Antibody mutations against a Collinsella DNA methyltransferase

The target is a DNA methyltransferase from Collinsella, possibly just one domain of it. The site combines a helical surface with neighbouring loops, and the binder is an antibody Fv. All structures and binding outcomes here come from computation, not from measurement.

Target sequence: MGKVLDEDLVYEILSVVAEIPAGCVASYGQIARLIGREKNSRLVGAVLSEADRYGDYPCHRVVNHAGRLAPNFPDQRALLTEEGVAFRDNGCVDMKKHQWNE

Starting design: VH: EVQLLESGGGLVQPGGSLRLSCAASGFTFSSYLMMWVRQAPGKGLEWVSSISGKGDSTFYADTVKGRFTISRDNSKNTLYLQMNSLRAEDTAVYYCARMDYFWGYDFEYWGQGTLVTVSS VL: QSALTQPASVSGSPGQSITISCTGTSSDVGGYNFVSWYQQHPGKAPKLMIYDNSERPSGVSNRFSGSKSGNTASLTISGLQAEDEADYYCSSTDINFKFVFGTGTKVTVL

Here is the predicted structure of the unmutated complex.
Amino acid sequence: MGKVLDEDLVYEILSVVAEIPAGCVASYGQIARLIGREKNSRLVGAVLSEADRYGDYPCHRVVNHAGRLAPNFPDQRALLTEEGVAFRDNGCVDMKKHQWNE
Amino acid sequence: EVQLLESGGGLVQPGGSLRLSCAASGFTFSSYLMMWVRQAPGKGLEWVSSISGKGDSTFYADTVKGRFTISRDNSKNTLYLQMNSLRAEDTAVYYCARMDYFWGYDFEYWGQGTLVTVSS
Amino acid sequence: QSALTQPASVSGSPGQSITISCTGTSSDVGGYNFVSWYQQHPGKAPKLMIYDNSERPSGVSNRFSGSKSGNTASLTISGLQAEDEADYYCSSTDINFKFVFGTGTKVTVL
Repeated sequence: MGKVLDEDLVYEILSVVAEIPAGCVASYGQIARLIGREKNSRLVGAVLSEADRYGDYPCHRVVNHAGRLAPNFPDQRALLTEEGVAFRDNGCVDMKKHQWNE
Repeated sequence: EVQLLESGGGLVQPGGSLRLSCAASGFTFSSYLMMWVRQAPGKGLEWVSSISGKGDSTFYADTVKGRFTISRDNSKNTLYLQMNSLRAEDTAVYYCARMDYFWGYDFEYWGQGTLVTVSS
Repeated sequence: QSALTQPASVSGSPGQSITISCTGTSSDVGGYNFVSWYQQHPGKAPKLMIYDNSERPSGVSNRFSGSKSGNTASLTISGLQAEDEADYYCSSTDINFKFVFGTGTKVTVL
């Protein structure tokens, strides 16, 4: 993932991220499926790593398939907690309660 | 192409100080968590320290906490490790590594390492 | 030192499958955890082989597979080849984002 990202693809991914409701989370694979790129969830991670360059997006609402938070995002837990998101004892989001219904 | 190049290693006496640098290119440096990992001669890998992409969170192994300081200058695409109060057990090759942002704790990109030798 | 426990060495003949174990606790390998595996040839930097317990980066052979059960993760190398001779390290993190590596395993191809 060291290559320059296609800006049209970046905005396609970020448009999906912007639609995640407060109190919900989406996985990287879920976002990849929604943009028709189901086999390329690492692309979603790469775009989110650079999302600040393109605007203010609710990237805190994106987690992995098990609900694991991003280590590079120290405020993520607090932001999700403000939105009423529950966490398991292992620090992962309770995906059964909070995974976005799309 | 992502590239990481460490520098600043050398021979130092116990109690001395060194500053390591890691020059980064080929990616948006400020977007990525970076870390230092060391490997004593003939030994395994040991995590030393990590810093968030913005530089607002730092993490340290217990073995170096209080003696080492990780920092970054995002305007120069450079990661640093200030090592103070050096001990013989700090002798190692020091690698910098870039973590993938939302993928947990995997390090796909590593530098070639710089040798630090702490000896009388 | 809270290094994850790996066997010091594992050997196999070309074409065989070998498995390297990585044992920790419920606070690093078990519980909240995603285990990664790294291959390191002599004099080289480590190369990521497995992330998120069982996923392969692009360009890593499907001969490498990872799994986890309880507090033990495993790396399996099938169809063992001479270039697989290297040191292998698992890694994990805890909830406070502190990293830990395993003790390392030397793989020898006979």

The site's helices present Tyr28, Arg42 and residues from Gly45 to Arg53, while its loops supply Val62 through Pro74, along with Asn90. Target residues have no prefix. H: and L: mark the antibody's heavy and light chains, each numbered sequentially. Every mutant is built on the working design, the best so far, and compared with it.

What happens with H:p.Tyr101His and L:p.Tyr32Gly? Computed binding goes up, and this becomes the working design. In CDR-H3, H:Tyr101 lay against Leu48, Ser49, Asn72 and Phe73, whereas the smaller histidine sits by Arg42 and Gly45. Its neighbour H:Phe102 gains a backbone hydrogen bond to Ser49. In CDR-L1, glycine gives up the tyrosine's contact with Asn90 and Cys92. CDR-H3 may now fit better, though either mutation could be responsible.

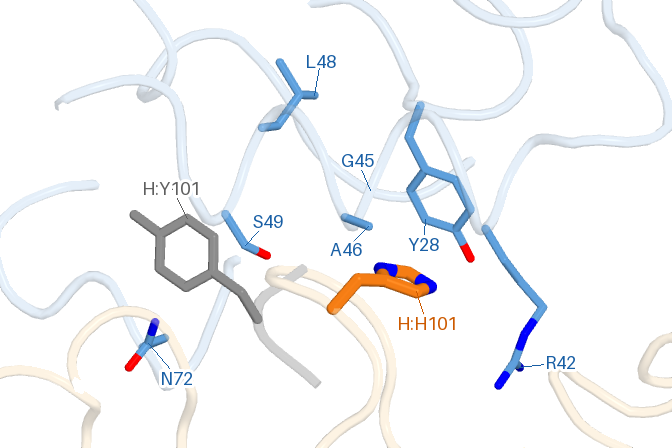
H:p.Tyr101His near Arg42, Gly45 and Ser49, with the old side chain gray, the new one orange and target residues blue. Only one of the repeated predictions is pictured each time, with dashes for its possible hydrogen bonds; the text follows the consensus of the predictions, so the two can differ.

How does H:p.Ser31Ile fare with H:p.Phe102Tyr? Computed binding goes down. Isoleucine in CDR-H1 touches Ser49 but cannot make the serine's hydrogen bond to its backbone. Tyrosine keeps the phenylalanine's contacts with Ser49 and Asn72 but leaves Phe73. H:Tyr32 also loses Ser49 and Glu50, so a weaker hold on this helix is a plausible cause.

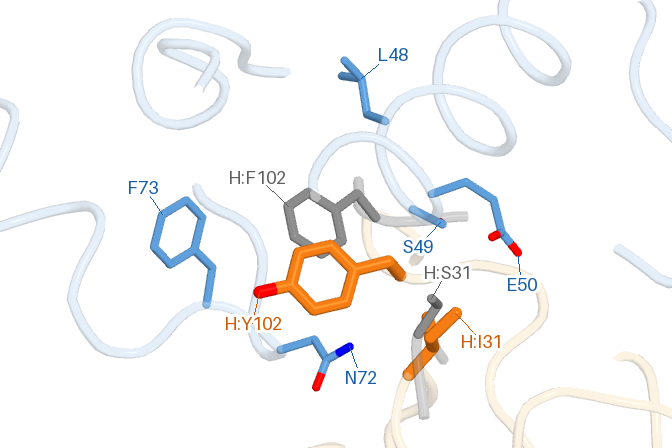
H:p.Phe102Tyr and H:p.Ser31Ile with Ser49, Glu50, Asn72 and Phe73.

What follows from H:p.Tyr105Thr and L:p.Asp52Phe? Computed binding goes down sharply. H:Tyr105 rested on Arg68 and Pro71 and hydrogen-bonded to the Leu69 backbone, while L:Asp52 in CDR-L2 hydrogen-bonded to Tyr28. The mutant has no reliable modelled placement. Threonine is probably too short for the first role, and phenylalanine has no polar group for the second.

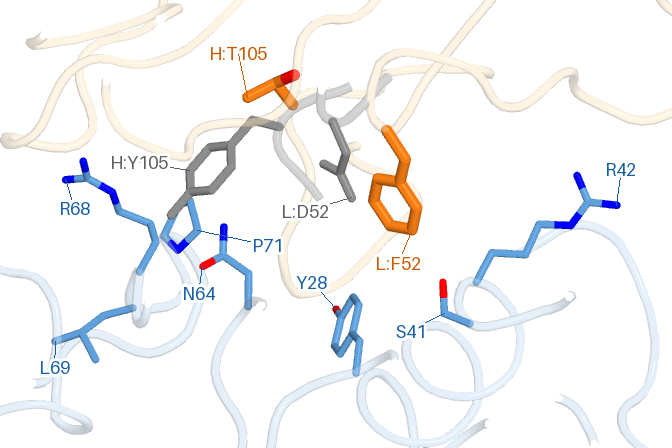
H:p.Tyr105Thr and L:p.Asp52Phe with Tyr28, Arg68, Leu69 and Pro71.

Where do H:p.Phe102Leu and L:p.Asp94His lead? To a steep fall in computed binding, with the complex left uncertain. H:Phe102 sat against Ser49, Asn72 and Phe73, where leucine may be a poor substitute for a flat ring. L:Asp94 in CDR-L3 bonded to Arg68 through its backbone, although its negative charge may also suit that arginine.

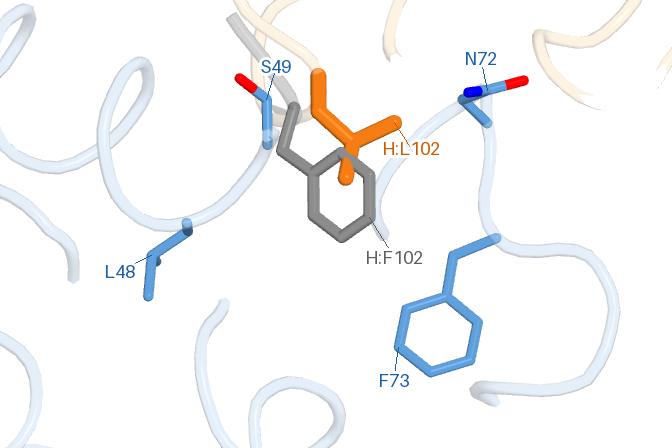
H:p.Phe102Leu with Leu48, Ser49, Asn72 and Phe73.

What about H:p.His101Asp with L:p.Phe97Gly? Computed binding goes far down. Aspartate only grazes Arg42 and Ser49, forming no salt bridge to replace the histidine's packing. Glycine removes the CDR-L3 ring that covered Leu69, Ala70 and Pro71, and H:Trp103 loses Val63. Reduced packing on both helix and loop likely explains the drop.

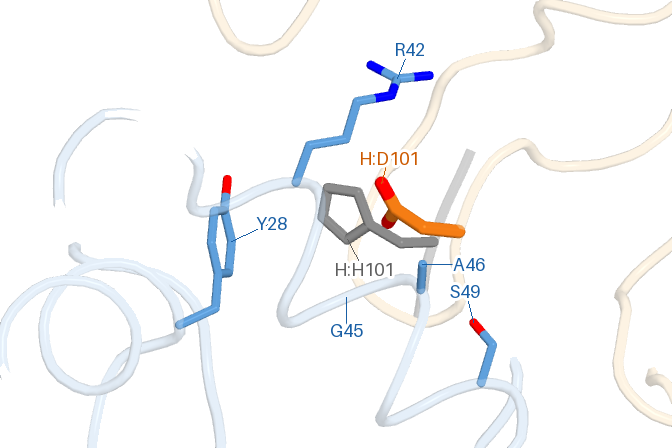
H:p.His101Asp with Arg42, Gly45 and Ser49.

What is the effect of H:p.Met99Phe and H:p.His101Lys? Computed binding again goes down steeply, and no dependable pose emerges. A rigid ring may crowd Pro71, which the flexible methionine touched. Lysine would bring a positive charge to the histidine's place beside Arg42, where repulsion is possible.

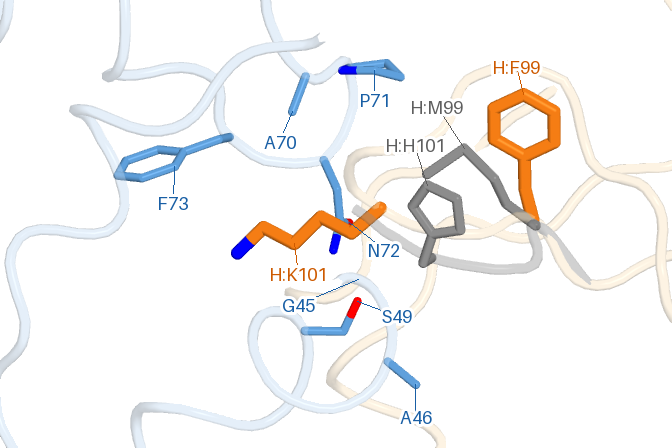
H:p.His101Lys and H:p.Met99Phe laid onto the earlier design's pose, near Gly45, Ser49 and Pro71.

How do H:p.Phe59Ser and L:p.Tyr51Trp compare with the working design? Computed binding stays about level, and neither is kept. H:Phe59 in CDR-H2 only brushed Pro71, so serine has little to lose. At framework position L:51, tryptophan lies against Arg42 as tyrosine did, suggesting that either ring can serve.

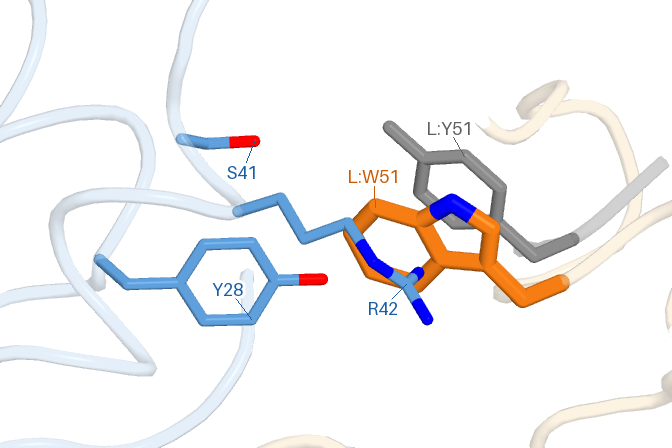
L:p.Tyr51Trp with Tyr28, Ser41 and Arg42.

What do H:p.Tyr32Phe and L:p.Asp94Gly do? They send computed binding far down, leaving no trustworthy pose. H:Tyr32 contacted Ser49 and hydrogen-bonded to Glu50, and phenylalanine lacks the hydroxyl for that bond. Glycine could loosen the CDR-L3 backbone that engaged Arg68. The two effects cannot be separated.

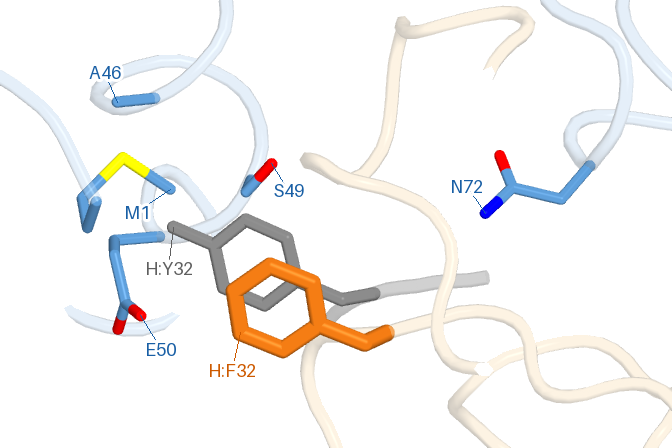
H:p.Tyr32Phe with Ser49 and Glu50.

And L:p.Asp94His together with L:p.Phe97Tyr? Computed binding goes down heavily, and the model cannot place the antibody with confidence. Tyrosine adds a hydroxyl where L:Phe97 met the largely nonpolar Leu69, Ala70 and Pro71, which may be unfavorable. However, the mutants replacing L:Asp94 beside Arg68 have each fared badly, so that change might suffice.

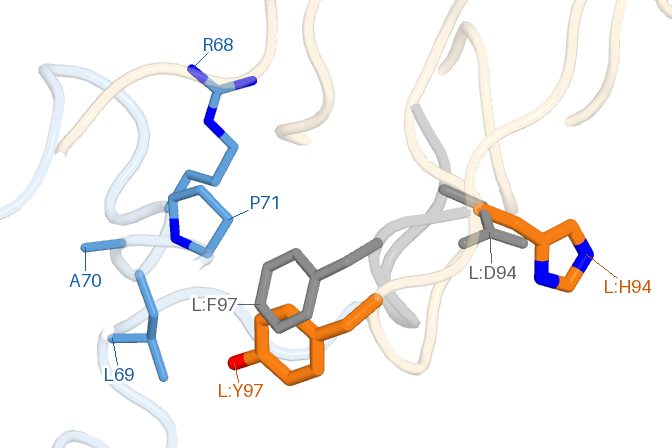
L:p.Phe97Tyr and L:p.Asp94His with Arg68, Leu69, Ala70 and Pro71.

What results from H:p.Trp103Asp and L:p.Asn33Asp? Computed binding goes down. H:Trp103 nestled among Tyr28, Leu48, Val62, Val63 and Ala70 and hydrogen-bonded to the Val62 backbone. Aspartate retains only Tyr28, and H:Tyr32 loses Glu50. In CDR-L1, L:Asp33 turns a hydrogen bond with Arg68 into a salt bridge, apparently too little to offset vacating a hydrophobic pocket.

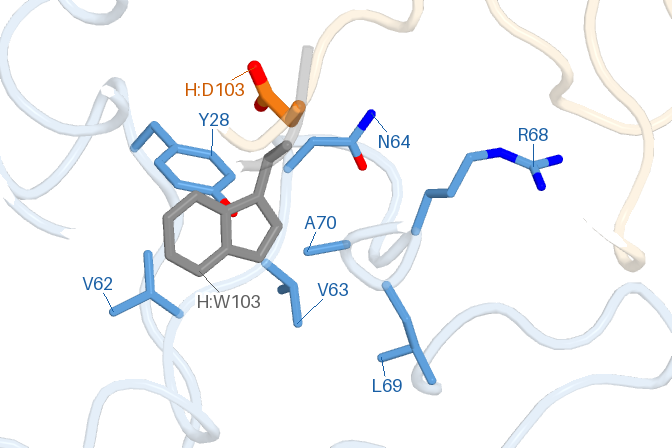
H:p.Trp103Asp with Tyr28, Val62, Val63 and Ala70.

How does the design respond to H:p.Ser52Tyr and L:p.Ile95Asp? With a large drop in computed binding and an unresolved pose. H:Ser52 in CDR-H2 skimmed Pro71 and Asn72, where tyrosine may not have room. Aspartate replaces the nonpolar side chain that leaned on Asn90, which could also be costly.

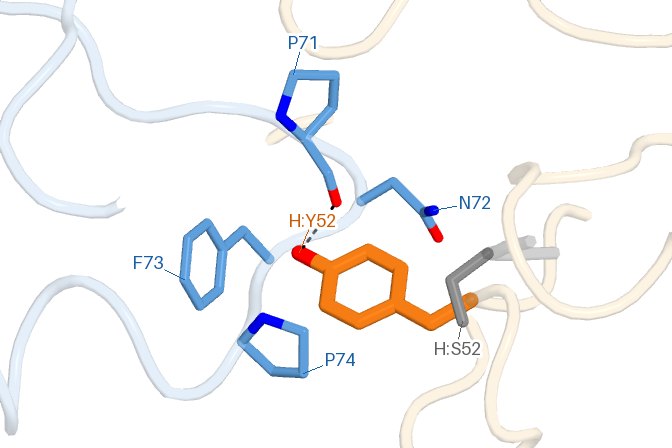
H:p.Ser52Tyr with Pro71, Asn72, Phe73 and Pro74.

What comes of H:p.Gly26Leu and H:p.Thr28Ile in CDR-H1? Computed binding is essentially unchanged, so the working design stands. Position H:26 makes no lasting target contact with either residue. H:Thr28 lightly touched Glu50 and Arg53; isoleucine settles against Glu50, but H:Tyr32 loses its packing there, perhaps an even trade.

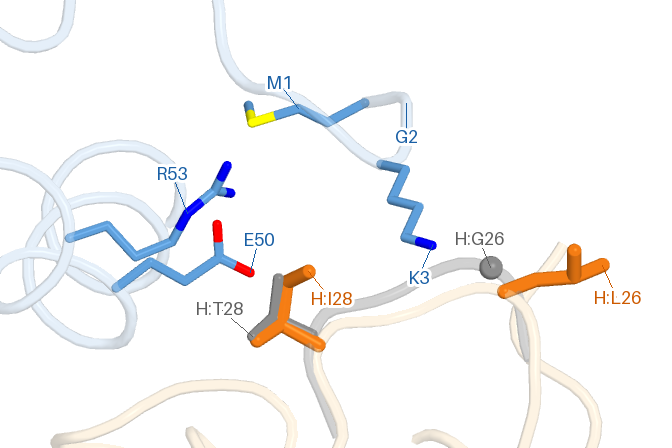
H:p.Thr28Ile and H:p.Gly26Leu with Met1, Glu50 and Arg53.

What happens under H:p.Ser57Ile and H:p.Tyr105Ala? Computed binding goes down sharply, with no credible placement. H:Ser57 was only just in reach of Pro74, whereas alanine strips away the ring that lay on Arg68 and Pro71. The similar result with threonine points toward H:Tyr105, though neither mutant isolates it.

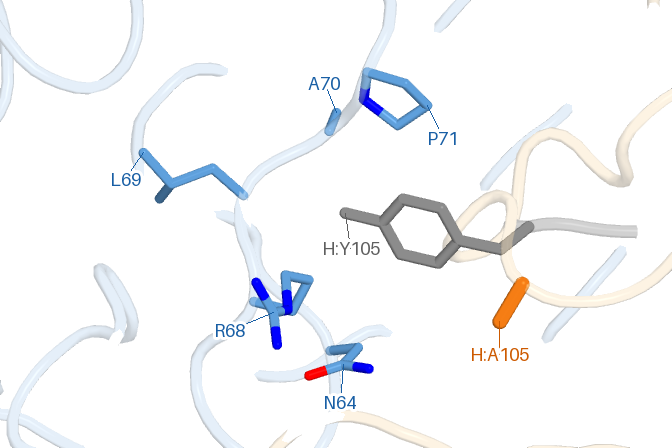
H:p.Tyr105Ala with Arg68, Leu69 and Pro71.

How about H:p.Gly53Val with H:p.Phe102Leu? Here computed binding goes a long way down, and the pose is uncertain. The backbone of H:Gly53 hydrogen-bonded to Asn72, a close approach that branched valine could obstruct. Leucine again removes the ring beside Phe73, so both changes may disturb the same target loop.

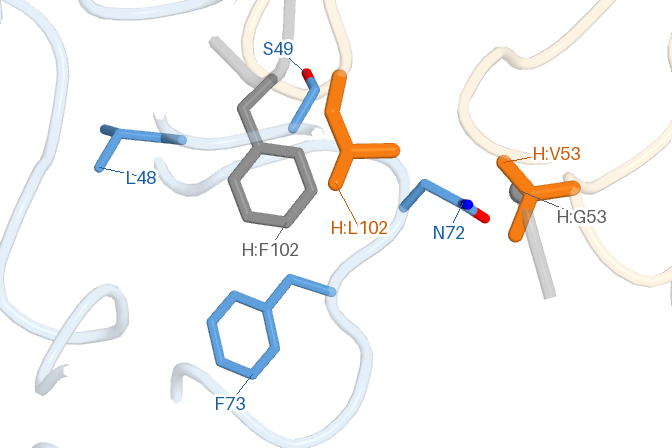
H:p.Phe102Leu and H:p.Gly53Val with Ser49, Asn72 and Phe73.

What do H:p.Thr28Arg and H:p.Glu108Tyr bring? Computed binding goes up, and both enter the working design. Arginine extends along Glu50 and Arg53, which threonine hardly reached, and forms a salt bridge with Asp52. Tyrosine at H:108 gives up the glutamate's salt bridge to Arg42 and makes no stable contact. The new charge pair plausibly outweighs that loss and the like charge of Arg53, though the arginine is not tested alone.

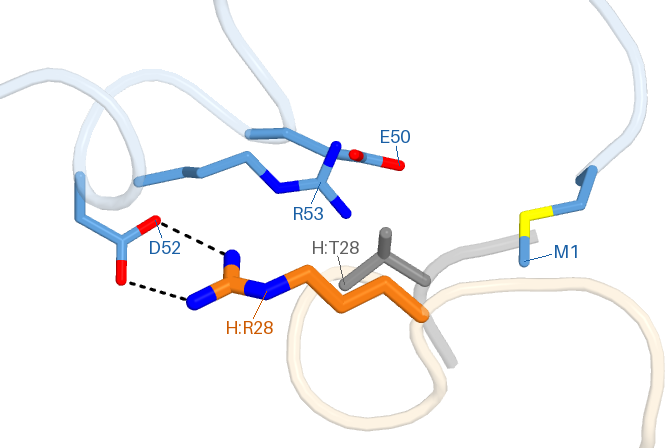
H:p.Thr28Arg with Glu50, Asp52 and Arg53.

What is the outcome of L:p.Phe34Gly and L:p.Pro57Ala? Computed binding goes up, and both are carried forward. Glycine in CDR-L1 abandons the ring's contact with Asn64 and His65, while position L:57 in CDR-L2 stays clear of the target. H:Asp106 also loses its salt bridge to Arg42. These contacts do not explain the gain.

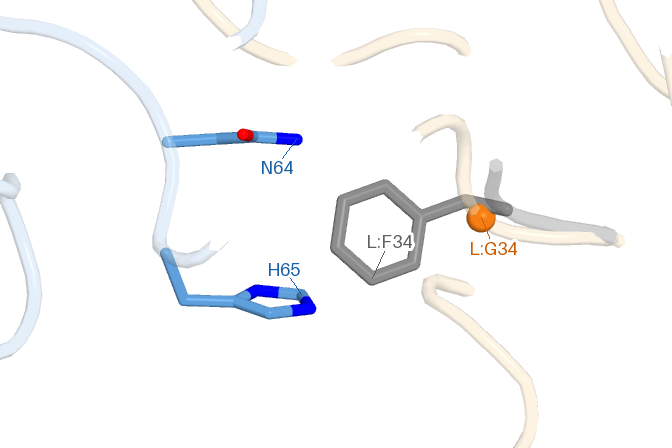
L:p.Phe34Gly with Asn64 and His65.

The best design overall thus carries H:p.Thr28Arg, H:p.Tyr101His, H:p.Glu108Tyr, L:p.Tyr32Gly, L:p.Phe34Gly and L:p.Pro57Ala. Its computed binding is far above that of the start, and its predicted interface is moderately confident.

Final design: VH: EVQLLESGGGLVQPGGSLRLSCAASGFRFSSYLMMWVRQAPGKGLEWVSSISGKGDSTFYADTVKGRFTISRDNSKNTLYLQMNSLRAEDTAVYYCARMDHFWGYDFYYWGQGTLVTVSS VL: QSALTQPASVSGSPGQSITISCTGTSSDVGGGNGVSWYQQHPGKAPKLMIYDNSERASGVSNRFSGSKSGNTASLTISGLQAEDEADYYCSSTDINFKFVFGTGTKVTVL

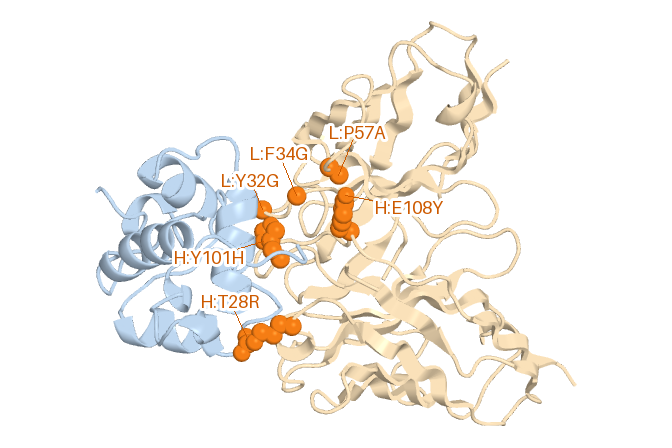
The whole final complex, with the target pale blue, the binder pale orange and side chains that differ from the start as orange spheres.

The predictions favor an aromatic core: H:Phe102 against Ser49 and Phe73, H:Trp103 in the pocket around Leu48, Val62 and Val63, and H:Tyr105 and L:Phe97 over the loop from Arg68 to Pro71. Around it they favor histidine at H:101 by Gly45, a hydroxyl-bearing ring at H:32 for Glu50, and a long positive side chain at H:28 for Asp52. Arg42 is met by H:Asp100 and a ring at L:51, and Arg68 by L:Asn33 and L:Asp94. Small residues appear to suit H:52 and H:53 near Asn72, and the rings at L:32 and L:34 seem dispensable.

The predictions argue against shrinking the core rings or adding hydroxyls to its phenylalanines, placing aspartate or lysine at H:101, replacing L:Asp94, and adding bulk beside Pro71 and Asn72. Because the mutations come in pairs, each single-position preference remains an inference.